Designing a minibinder against a Salinibacter ruber epimerase

A surface that mixes hydrocarbon side chains, charged groups and strand backbone poses a chemical problem: a binder must cover the nonpolar parts without stranding polar groups away from water. Here that surface belongs to the nucleoside-diphosphate-sugar epimerase of Salinibacter ruber, and the binder has 71 residues.

Target sequence: MRCSGELLAHTRFHYIYDITTHCLGFFTVYGPRQRPDLAIHKFARQLLTDQPITMYGDGTSSRDYTYVADIVDGIVLSLRRAKGLDDPEYEIINLGGSETTQLKDLISGIAEAMDIAPEIEQLPTQPGDVKRTYADISKARELLGYEPDTPIDEGLKKFADWVTAYYADRPVLEV

Starting binder: RPIRIPRALLEAAGSGRRIQVALDDRTGLITIWFIDEDGTILKEGTVSTFDQARAFLRENEALILEVLSDQ

Backbone model:
């Protein structure tokens, strides 16, 4: 059966070698060196260029934003479990974050981390937008001991430090 | 020897951009693949310890973000 979803990472189940396979699901991963067209980096570019941040809806939609180092921890925990098993297994395990964050709080958070007051342009909700995306990480906690421990404000601070240095000596293209 | 994934099994295990990892219990070797949408291997690493696996993943956090992003 193929793993479906927006984000896939998995341990291969090799049917010749009888190897444990973990299909690791992700939702919204962020961190330094994120592509400039993705949400947090896009907001940073808008802040640096004095452009309004485009907010679709009233900002109450929410996601579990997961810091990239917590994802690395989860992948390594998956490997440690695979090493410790007597019998191989196939499991689908979600590696989300510890909390959800509303879009308006994400925007204010990155703006605060960069010490730049945001200008907001609110637009109507787009078709297909979901109000809330949340990963149930109960299985990751139980099977892997996964404990994502980077609060959003700490992760945004790390991103802000990176993005400020990144654009210190290169142009910021407008969104 | 590093674990080799037959193309057909790799495609059956998943689709789209993804990260795959494998542990060979006999050798202790860990292989990590970053795979593009069409199944092309963007990067492959083979390491022998969990600390080395962590270091390899940390060195490639930008690729993790690229592979796991769809926007």
């Amino acid at each position: 059966m193929r793993c479906s979803g927006e984000l896939l990472a998995h341990t291969r189940f090799h049917y010749i070698y009888d190897i444990t396979t973990h299909c690791l699901g992700f939702f919204t991963v962020y961190g330094p060196r994120q592509r400039p067209d993705l949400a947090i980096h896009k907001f940073a570019r808008q802040l640096l260029t004095d452009q309004p941040i485009t907010m679709y809806g009233d900002g109450t939609s929410s996601r579990d934003y997961t810091y990239v180092a917590d994802i690395v921890d989860g992948i390594v925990l998956s490997l440690r479990r695979a090493k410790g098993l007597d019998d191989p297994e196939y499991e689908i395990i979600n590696l989300g974050g510890s909390e959800t964050t509303q879009l308006k709080d994400l925007i204010s958070g990155i703006a605060e981390a960069m010490d730049i007051a945001p200008e907001i342009e609110q637009l109507p909700t787009q078709p297909g937008d979901v109000k809330r995306t949340y990963a149930d990480i109960s299985k990751a906690r139980e099977l892997l001991g996964y404990e994502p421990d980077t609060p959003i404000d700490e992760g945004l601070k790390k991103f802000a430090d990176w993005v400020t240095a990144y654009y210190a000596d290169r142009p910021v293209l407008e969104v | 020897r590093p674990i080799r994934i037959p193309r057909a099994l790799l495609e059956a295990a998943g689709s789209g951009r993804r990260i795959q990892v494998a542990l060979d219990d006999r050798t202790g070797l860990i292989t990590i693949w970053f795979i593009d949408e069409d199944g092309t291997i963007l990067k492959e690493g083979t390491v022998s310890t969990f600390d080395q696996a962590r270091a390899f993943l940390r060195e490639n956090e930008a690729l993790i973000l690229e592979v796991l992003s769809d926007q």

All structures are predicted, and every binding outcome is computed from them rather than measured. Each variant is compared with the template, the best design so far, which is initially the starting binder. Residues belong to the binder unless marked as the target's.

1. It would seem that L23V/R54H leaves predicted affinity lower. On the binder's helix, Arg54 forms a salt bridge with target Asp73; His54 keeps only the packing against target Val76. Val23, in the second strand, retains its contacts and adds a backbone hydrogen bond to target Thr20. The lost charge pair is a plausible cost, though neither substitution is tested alone.

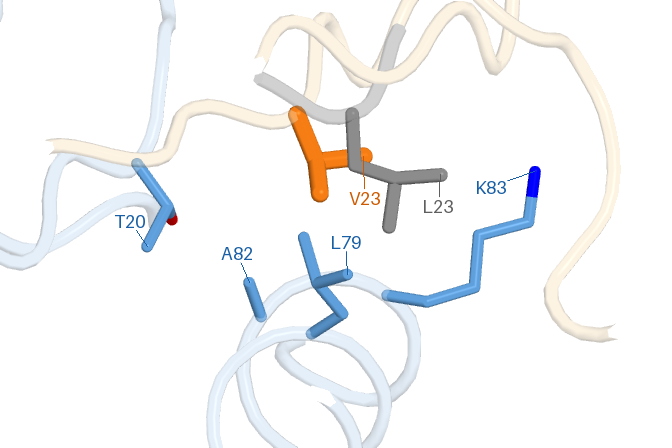
L23V beside target Thr20, Ala82 and Lys83, with the old side chain gray, the new one orange and target residues blue. These views use one predicted model apiece and draw its polar contacts as dashes; some don't hold up in repeat predictions, and the text doesn't count them.

2. Computationally, the binder carrying A13F/R54K binds less favorably than the template. Loop residue Ala13 only grazes the target, whereas phenylalanine there lies against target Ala9, Phe13 and Tyr90. Lys54, however, loses the bridge to target Asp73 despite its positive charge, suggesting that arginine's reach and geometry matter.

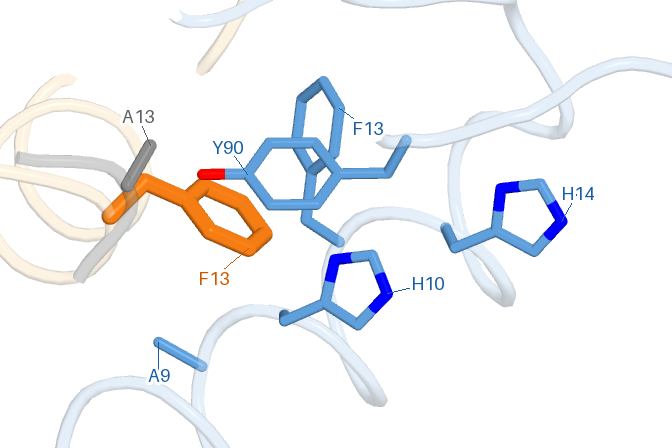
A13F near target Ala9, Phe13 and Tyr90, with the old binder overlaid on the new pose.

3. Following R18A/D70S, the modelled complex shows essentially unchanged binding. Neither Arg18 in the second strand nor Asp70 in the tail holds a steady contact, and their replacements merely brush the target, so little seems to be at stake.

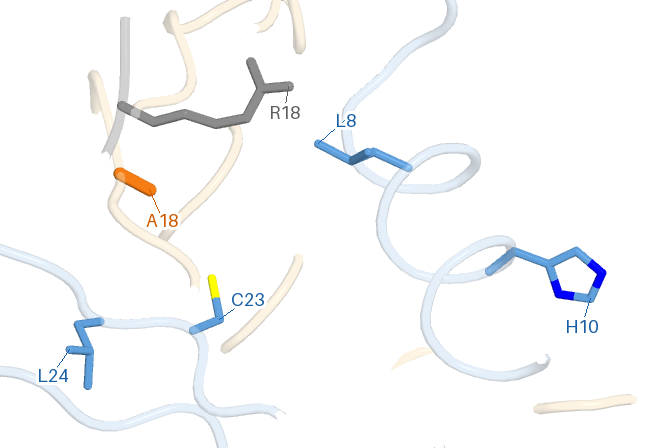
R18A near target Cys23 and Leu24.

4. R26H/A53D appears to leave predicted affinity far lower. Arg26, in a loop, and Ala53, on the helix, lightly touch target Tyr17 and Leu79 respectively. The variant cannot be placed reliably, so its contacts are unknown. One possibility is that Asp53 brings an unpaired charge against a hydrophobic patch.

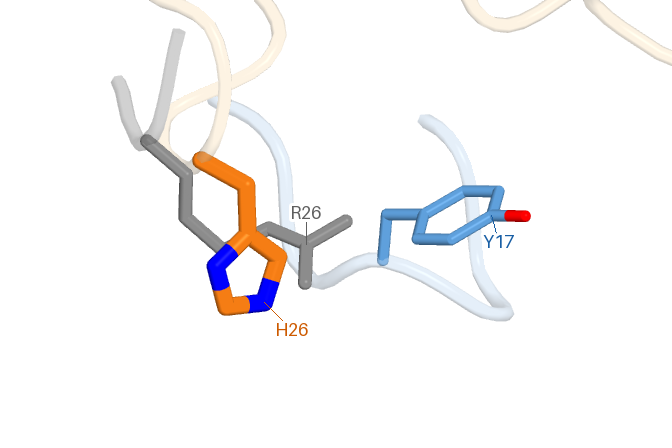
R26H near target Tyr17, with the variant overlaid on the earlier pose.

5. In the calculation, I19F/S69G binds comparably to the template. Ile19, in the second strand, has no consistent partner, while Phe19 reaches target Phe26 and Ile75. Position 69 stays peripheral. The added nonpolar contact brings no evident net gain.

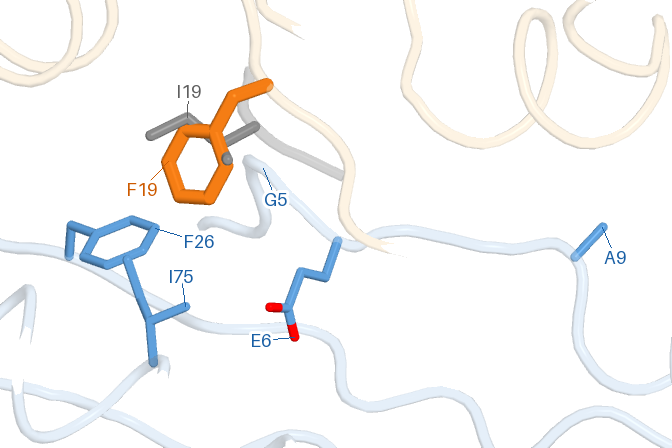
I19F near target Phe26 and Ile75.

6. After I19Y/Q20R, the complex is predicted to show impaired binding. Neither strand position engages the target firmly before or after. The binder shifts, with Leu68 trading target Phe26 for target Leu38 and Ala62 leaving target Arg33, so the cost may be indirect.

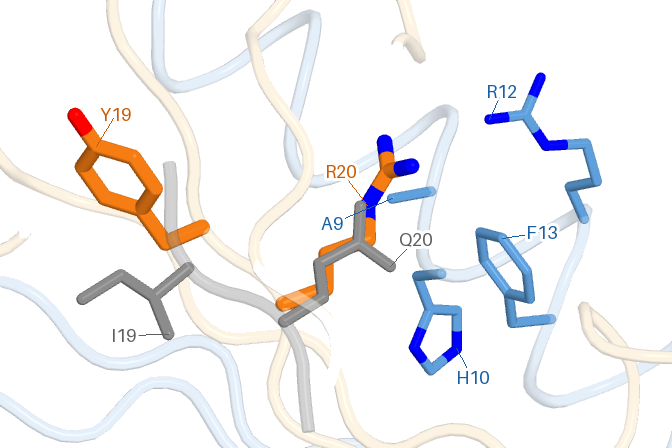
I19Y/Q20R near target Ala9, His10, Arg12 and Phe13.

7. It would seem that E11D/I19H lowers computed affinity. Position 11, in the first strand, stays off the target, and His19 only skims target Leu24. Local contacts do not explain the loss, although this and the tyrosine variant hint that polar rings suit position 19 poorly.

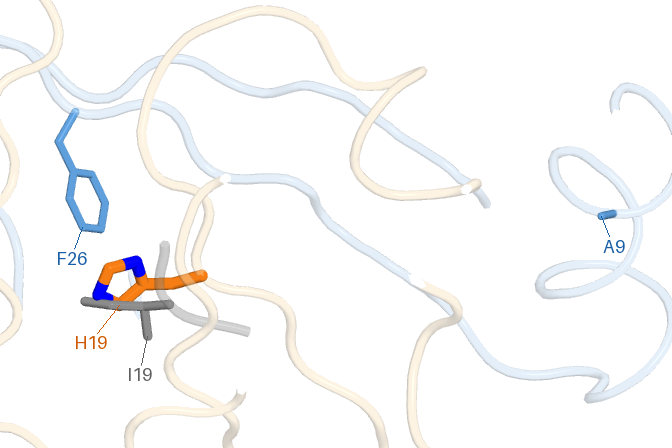
I19H near target Ala9 and Phe26.

8. Computationally, L57F/A62W binds less well than the template. Both helix positions keep their partners: target Val72 and Ile75 for position 57, and target Arg33 for position 62. The larger rings find no new ones, and Ile64 moves off target Val68. Extra bulk may be displacing the helix.

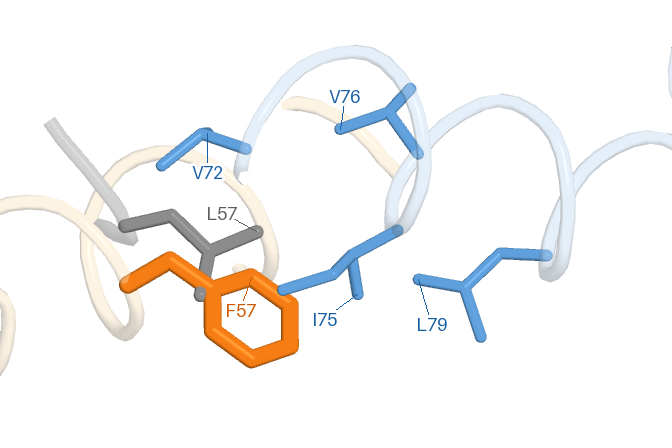
L57F among target Val72, Ile75, Val76 and Leu79.

9. Following L9F/L65M, predicted binding is about the same. Phe9 rests on target Ala9 and Phe13, where leucine makes only a glancing contact. On the helix, Met65 keeps leucine's partners, target Val29, Tyr30, Gly31 and Val68, and adds target Gln34. Both sites appear to tolerate these hydrophobic exchanges.

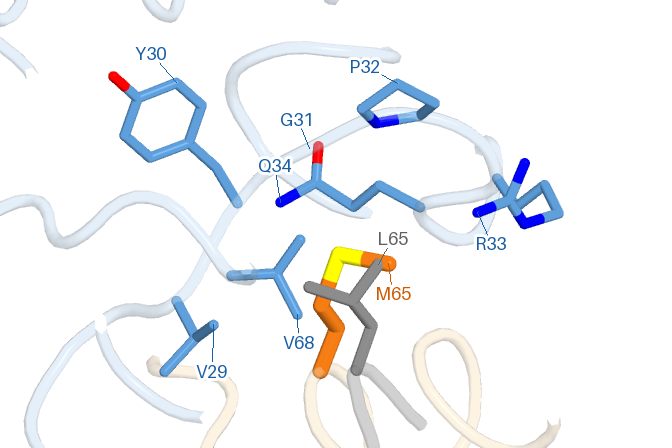
L65M beside target Val29, Tyr30, Gly31, Gln34 and Val68.

10. G14K/D51E appears to leave predicted affinity higher. Neither loop position 14 nor helix position 51 has a steady target contact before or after, so direct interactions do not explain the gain. The binder resettles: Pro6 meets target Phe13, Leu9 and Ala12 meet target His10, and Arg17 moves away from the like charge of target Arg35. Both substitutions are carried forward in the new template.

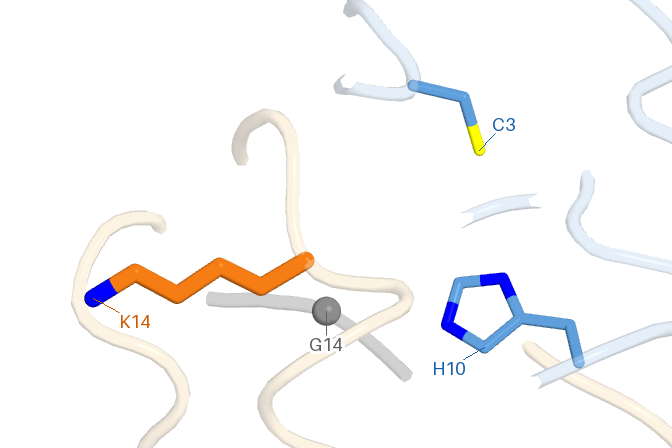
G14K near target Cys3 and His10.

11. In the model, F50Y/E61D binds less favorably than this template. On the helix, Tyr50 keeps phenylalanine's contacts with target Leu79, Arg80 and Lys83. Asp61 preserves a salt bridge to target Arg33 but, one methylene shorter, loses target Val68. Either that lost packing or the added tyrosine hydroxyl could be responsible.

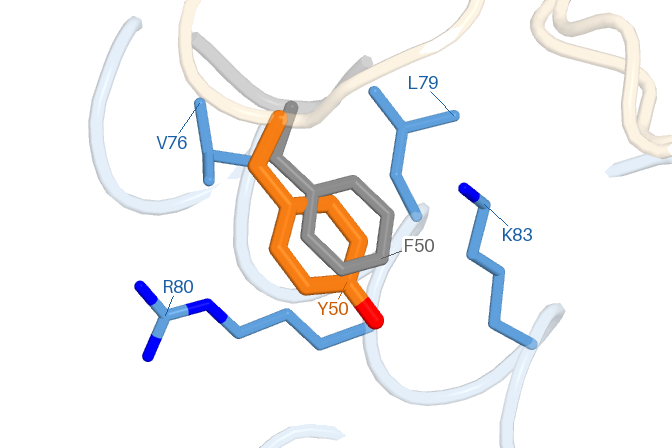
F50Y beside target Leu79, Arg80 and Lys83.

12. With I5L/S15T, the modelled complex shows much the same binding. Leu5 gives up isoleucine's contact with target Phe13, and position 15 remains unengaged. These loop side chains apparently contribute little in this pose.

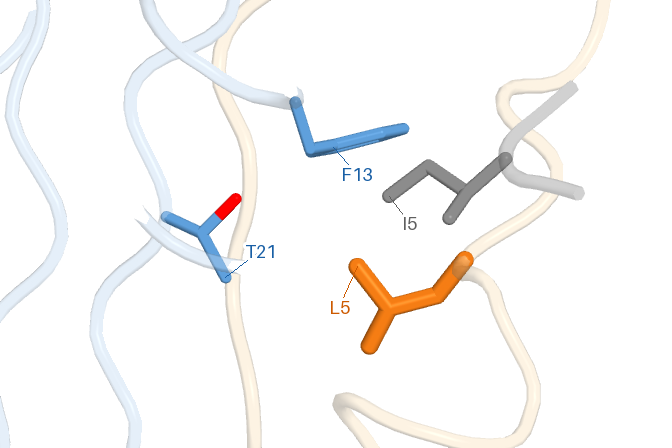
I5L near target Phe13 and Thr21.

13. It would seem that D25R/D70Q leaves predicted affinity where it was. Loop residue Asp25 sits near the like charge of target Asp18; Arg25 makes a salt bridge and a backbone hydrogen bond with it. Meanwhile Gln70 loses the bridge that Asp70 forms with target Arg63 in this template. The changes may cancel, or both may matter little.

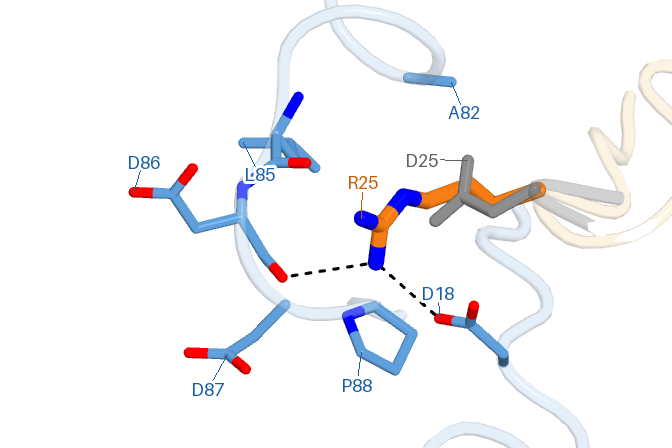
D25R near target Asp18, Leu85 and Asp86.

14. Computationally, D24S/I30W binds more weakly than the template. Ser24 loosens aspartate's contact with target Ile19. In the third strand, Trp30 keeps target Leu79 and adds target Lys83, but Val21 loses target His22 and Leu24. The large indole may disturb neighboring packing, though its effect cannot be separated from the serine's.

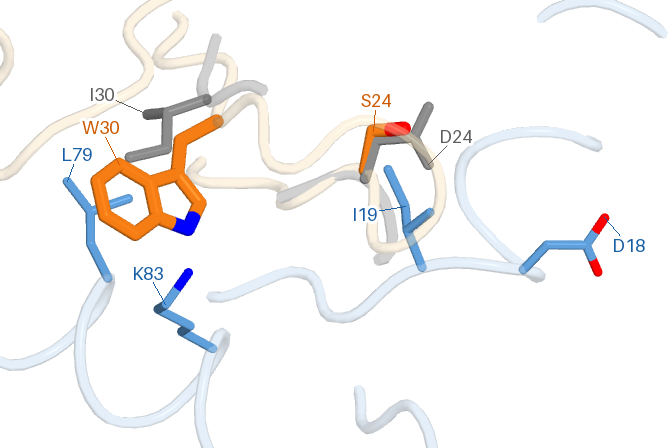
D24S/I30W near target Asp18, Ile19, Leu79 and Lys83.

15. Following R58E/D70L, computed binding is roughly unchanged. Helix position 58 only grazes target Val72 with either charge. Leu70 forfeits the bridge to target Arg63, again without an evident penalty, which suggests that this charge pair is dispensable.

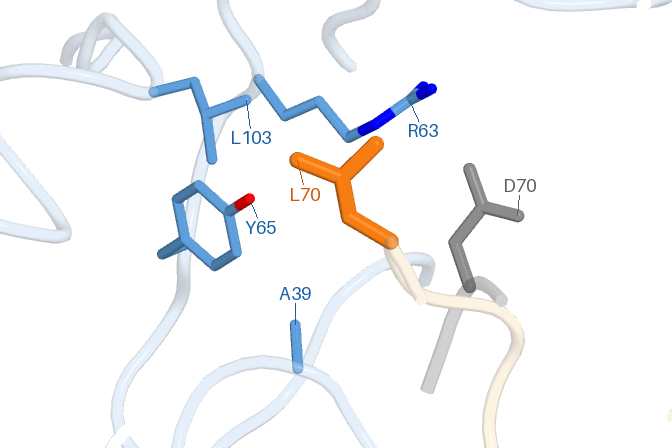
D70L near target Arg63 and Tyr65, with the old binder overlaid on the new pose.

16. L9F/D25E appears to leave predicted affinity about level. Phe9 adds target Ala9 to leucine's contacts with target His10 and Phe13. Glu25 lies against target Asp18 and gains a backbone hydrogen bond to it, while Ala12 and Ala13 lose contacts. The interface seems rearranged more than improved.

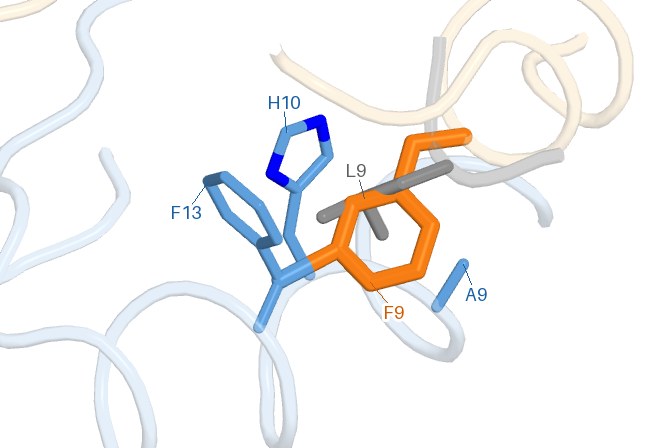
L9F beside target Ala9, His10 and Phe13.

17. In the calculation, I19L/L57F binds far less favorably than the template. Ile19 and Leu57 both touch target Ile75 in the template, and Ile19 also makes a backbone hydrogen bond to target Leu24. No dependable pose emerges for the variant. Phe57 has now accompanied two losses, consistent with crowding at target Val72 and Ile75, but Leu19 may contribute.

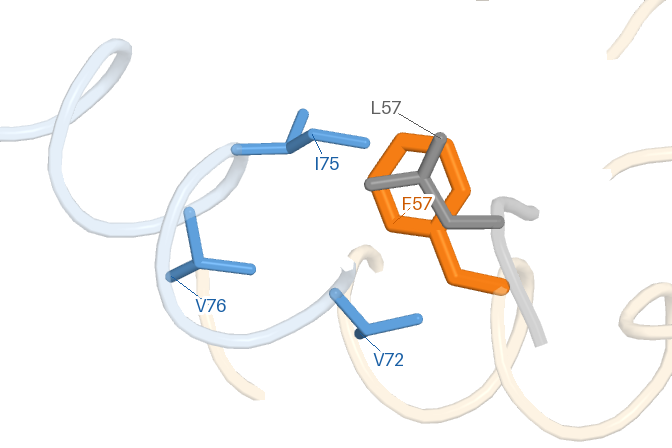
L57F near target Val72, Ile75 and Val76.

18. Following A8V/A13P, the complex shows greatly improved predicted binding. Ala8 has no steady contact, whereas Val8 nestles against target Leu24, Ser78 and Leu79. Position 13 moves from target Tyr90 to target Arg2. As the pose shifts, Ile3, Ile5 and Pro6 release their earlier partners, and the first strand gains backbone hydrogen bonds: Arg7 to target Thr20 and His22, and Leu9 to target His22. Valine's preference for strands and proline's rigidity could both favor this pairing; neither is isolated. This variant becomes the template.

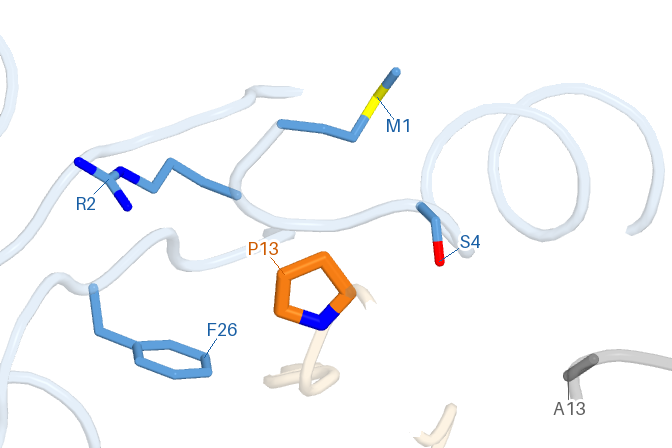
A13P near target Arg2 and Ser4, with the old binder overlaid on the new pose.

The best design overall carries A8V/A13P/G14K/D51E and is predicted, with a confidently modelled interface, to bind far better than the starting binder.

Final binder: RPIRIPRVLLEAPKSGRRIQVALDDRTGLITIWFIDEDGTILKEGTVSTFEQARAFLRENEALILEVLSDQ

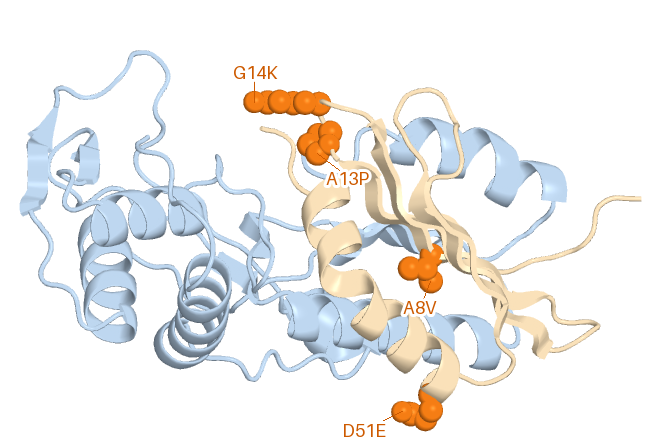
The whole final complex, with the target pale blue, the binder pale orange and the side chains of A8V/A13P/G14K/D51E as orange spheres.

The predictions favor a binder that joins strand pairing to hydrophobic packing. The backbones of Arg7 and Leu9 pair with target Thr20, His22 and Leu24, while aliphatic Val8 and Leu10 together cover target Leu24, Phe26, Ile75 and Leu79. Pro13 and Lys14 follow in the loop, though their individual contributions are unknown. Val21, Ile30 and Phe50 also gather around target Leu79, and Leu57, Ile64, Leu65 and Leu68 continue the nonpolar face along the helix.

Among charged residues, the models favor arginine at position 54, opposite target Asp73, and glutamate at 61, long enough to reach target Val68. In the final pose, Glu51 and Glu66 also pair with target Arg80 and Arg35 respectively.

Since all substitutions come in pairs, the cautions are inferences: the predictions argue against replacing Arg54, shortening Glu61, or placing an acid at 53, polar rings at 19 or bulky aromatics at 30 and 57. Adjusting the charges at loop positions 25 and 70 brings no evident predicted benefit.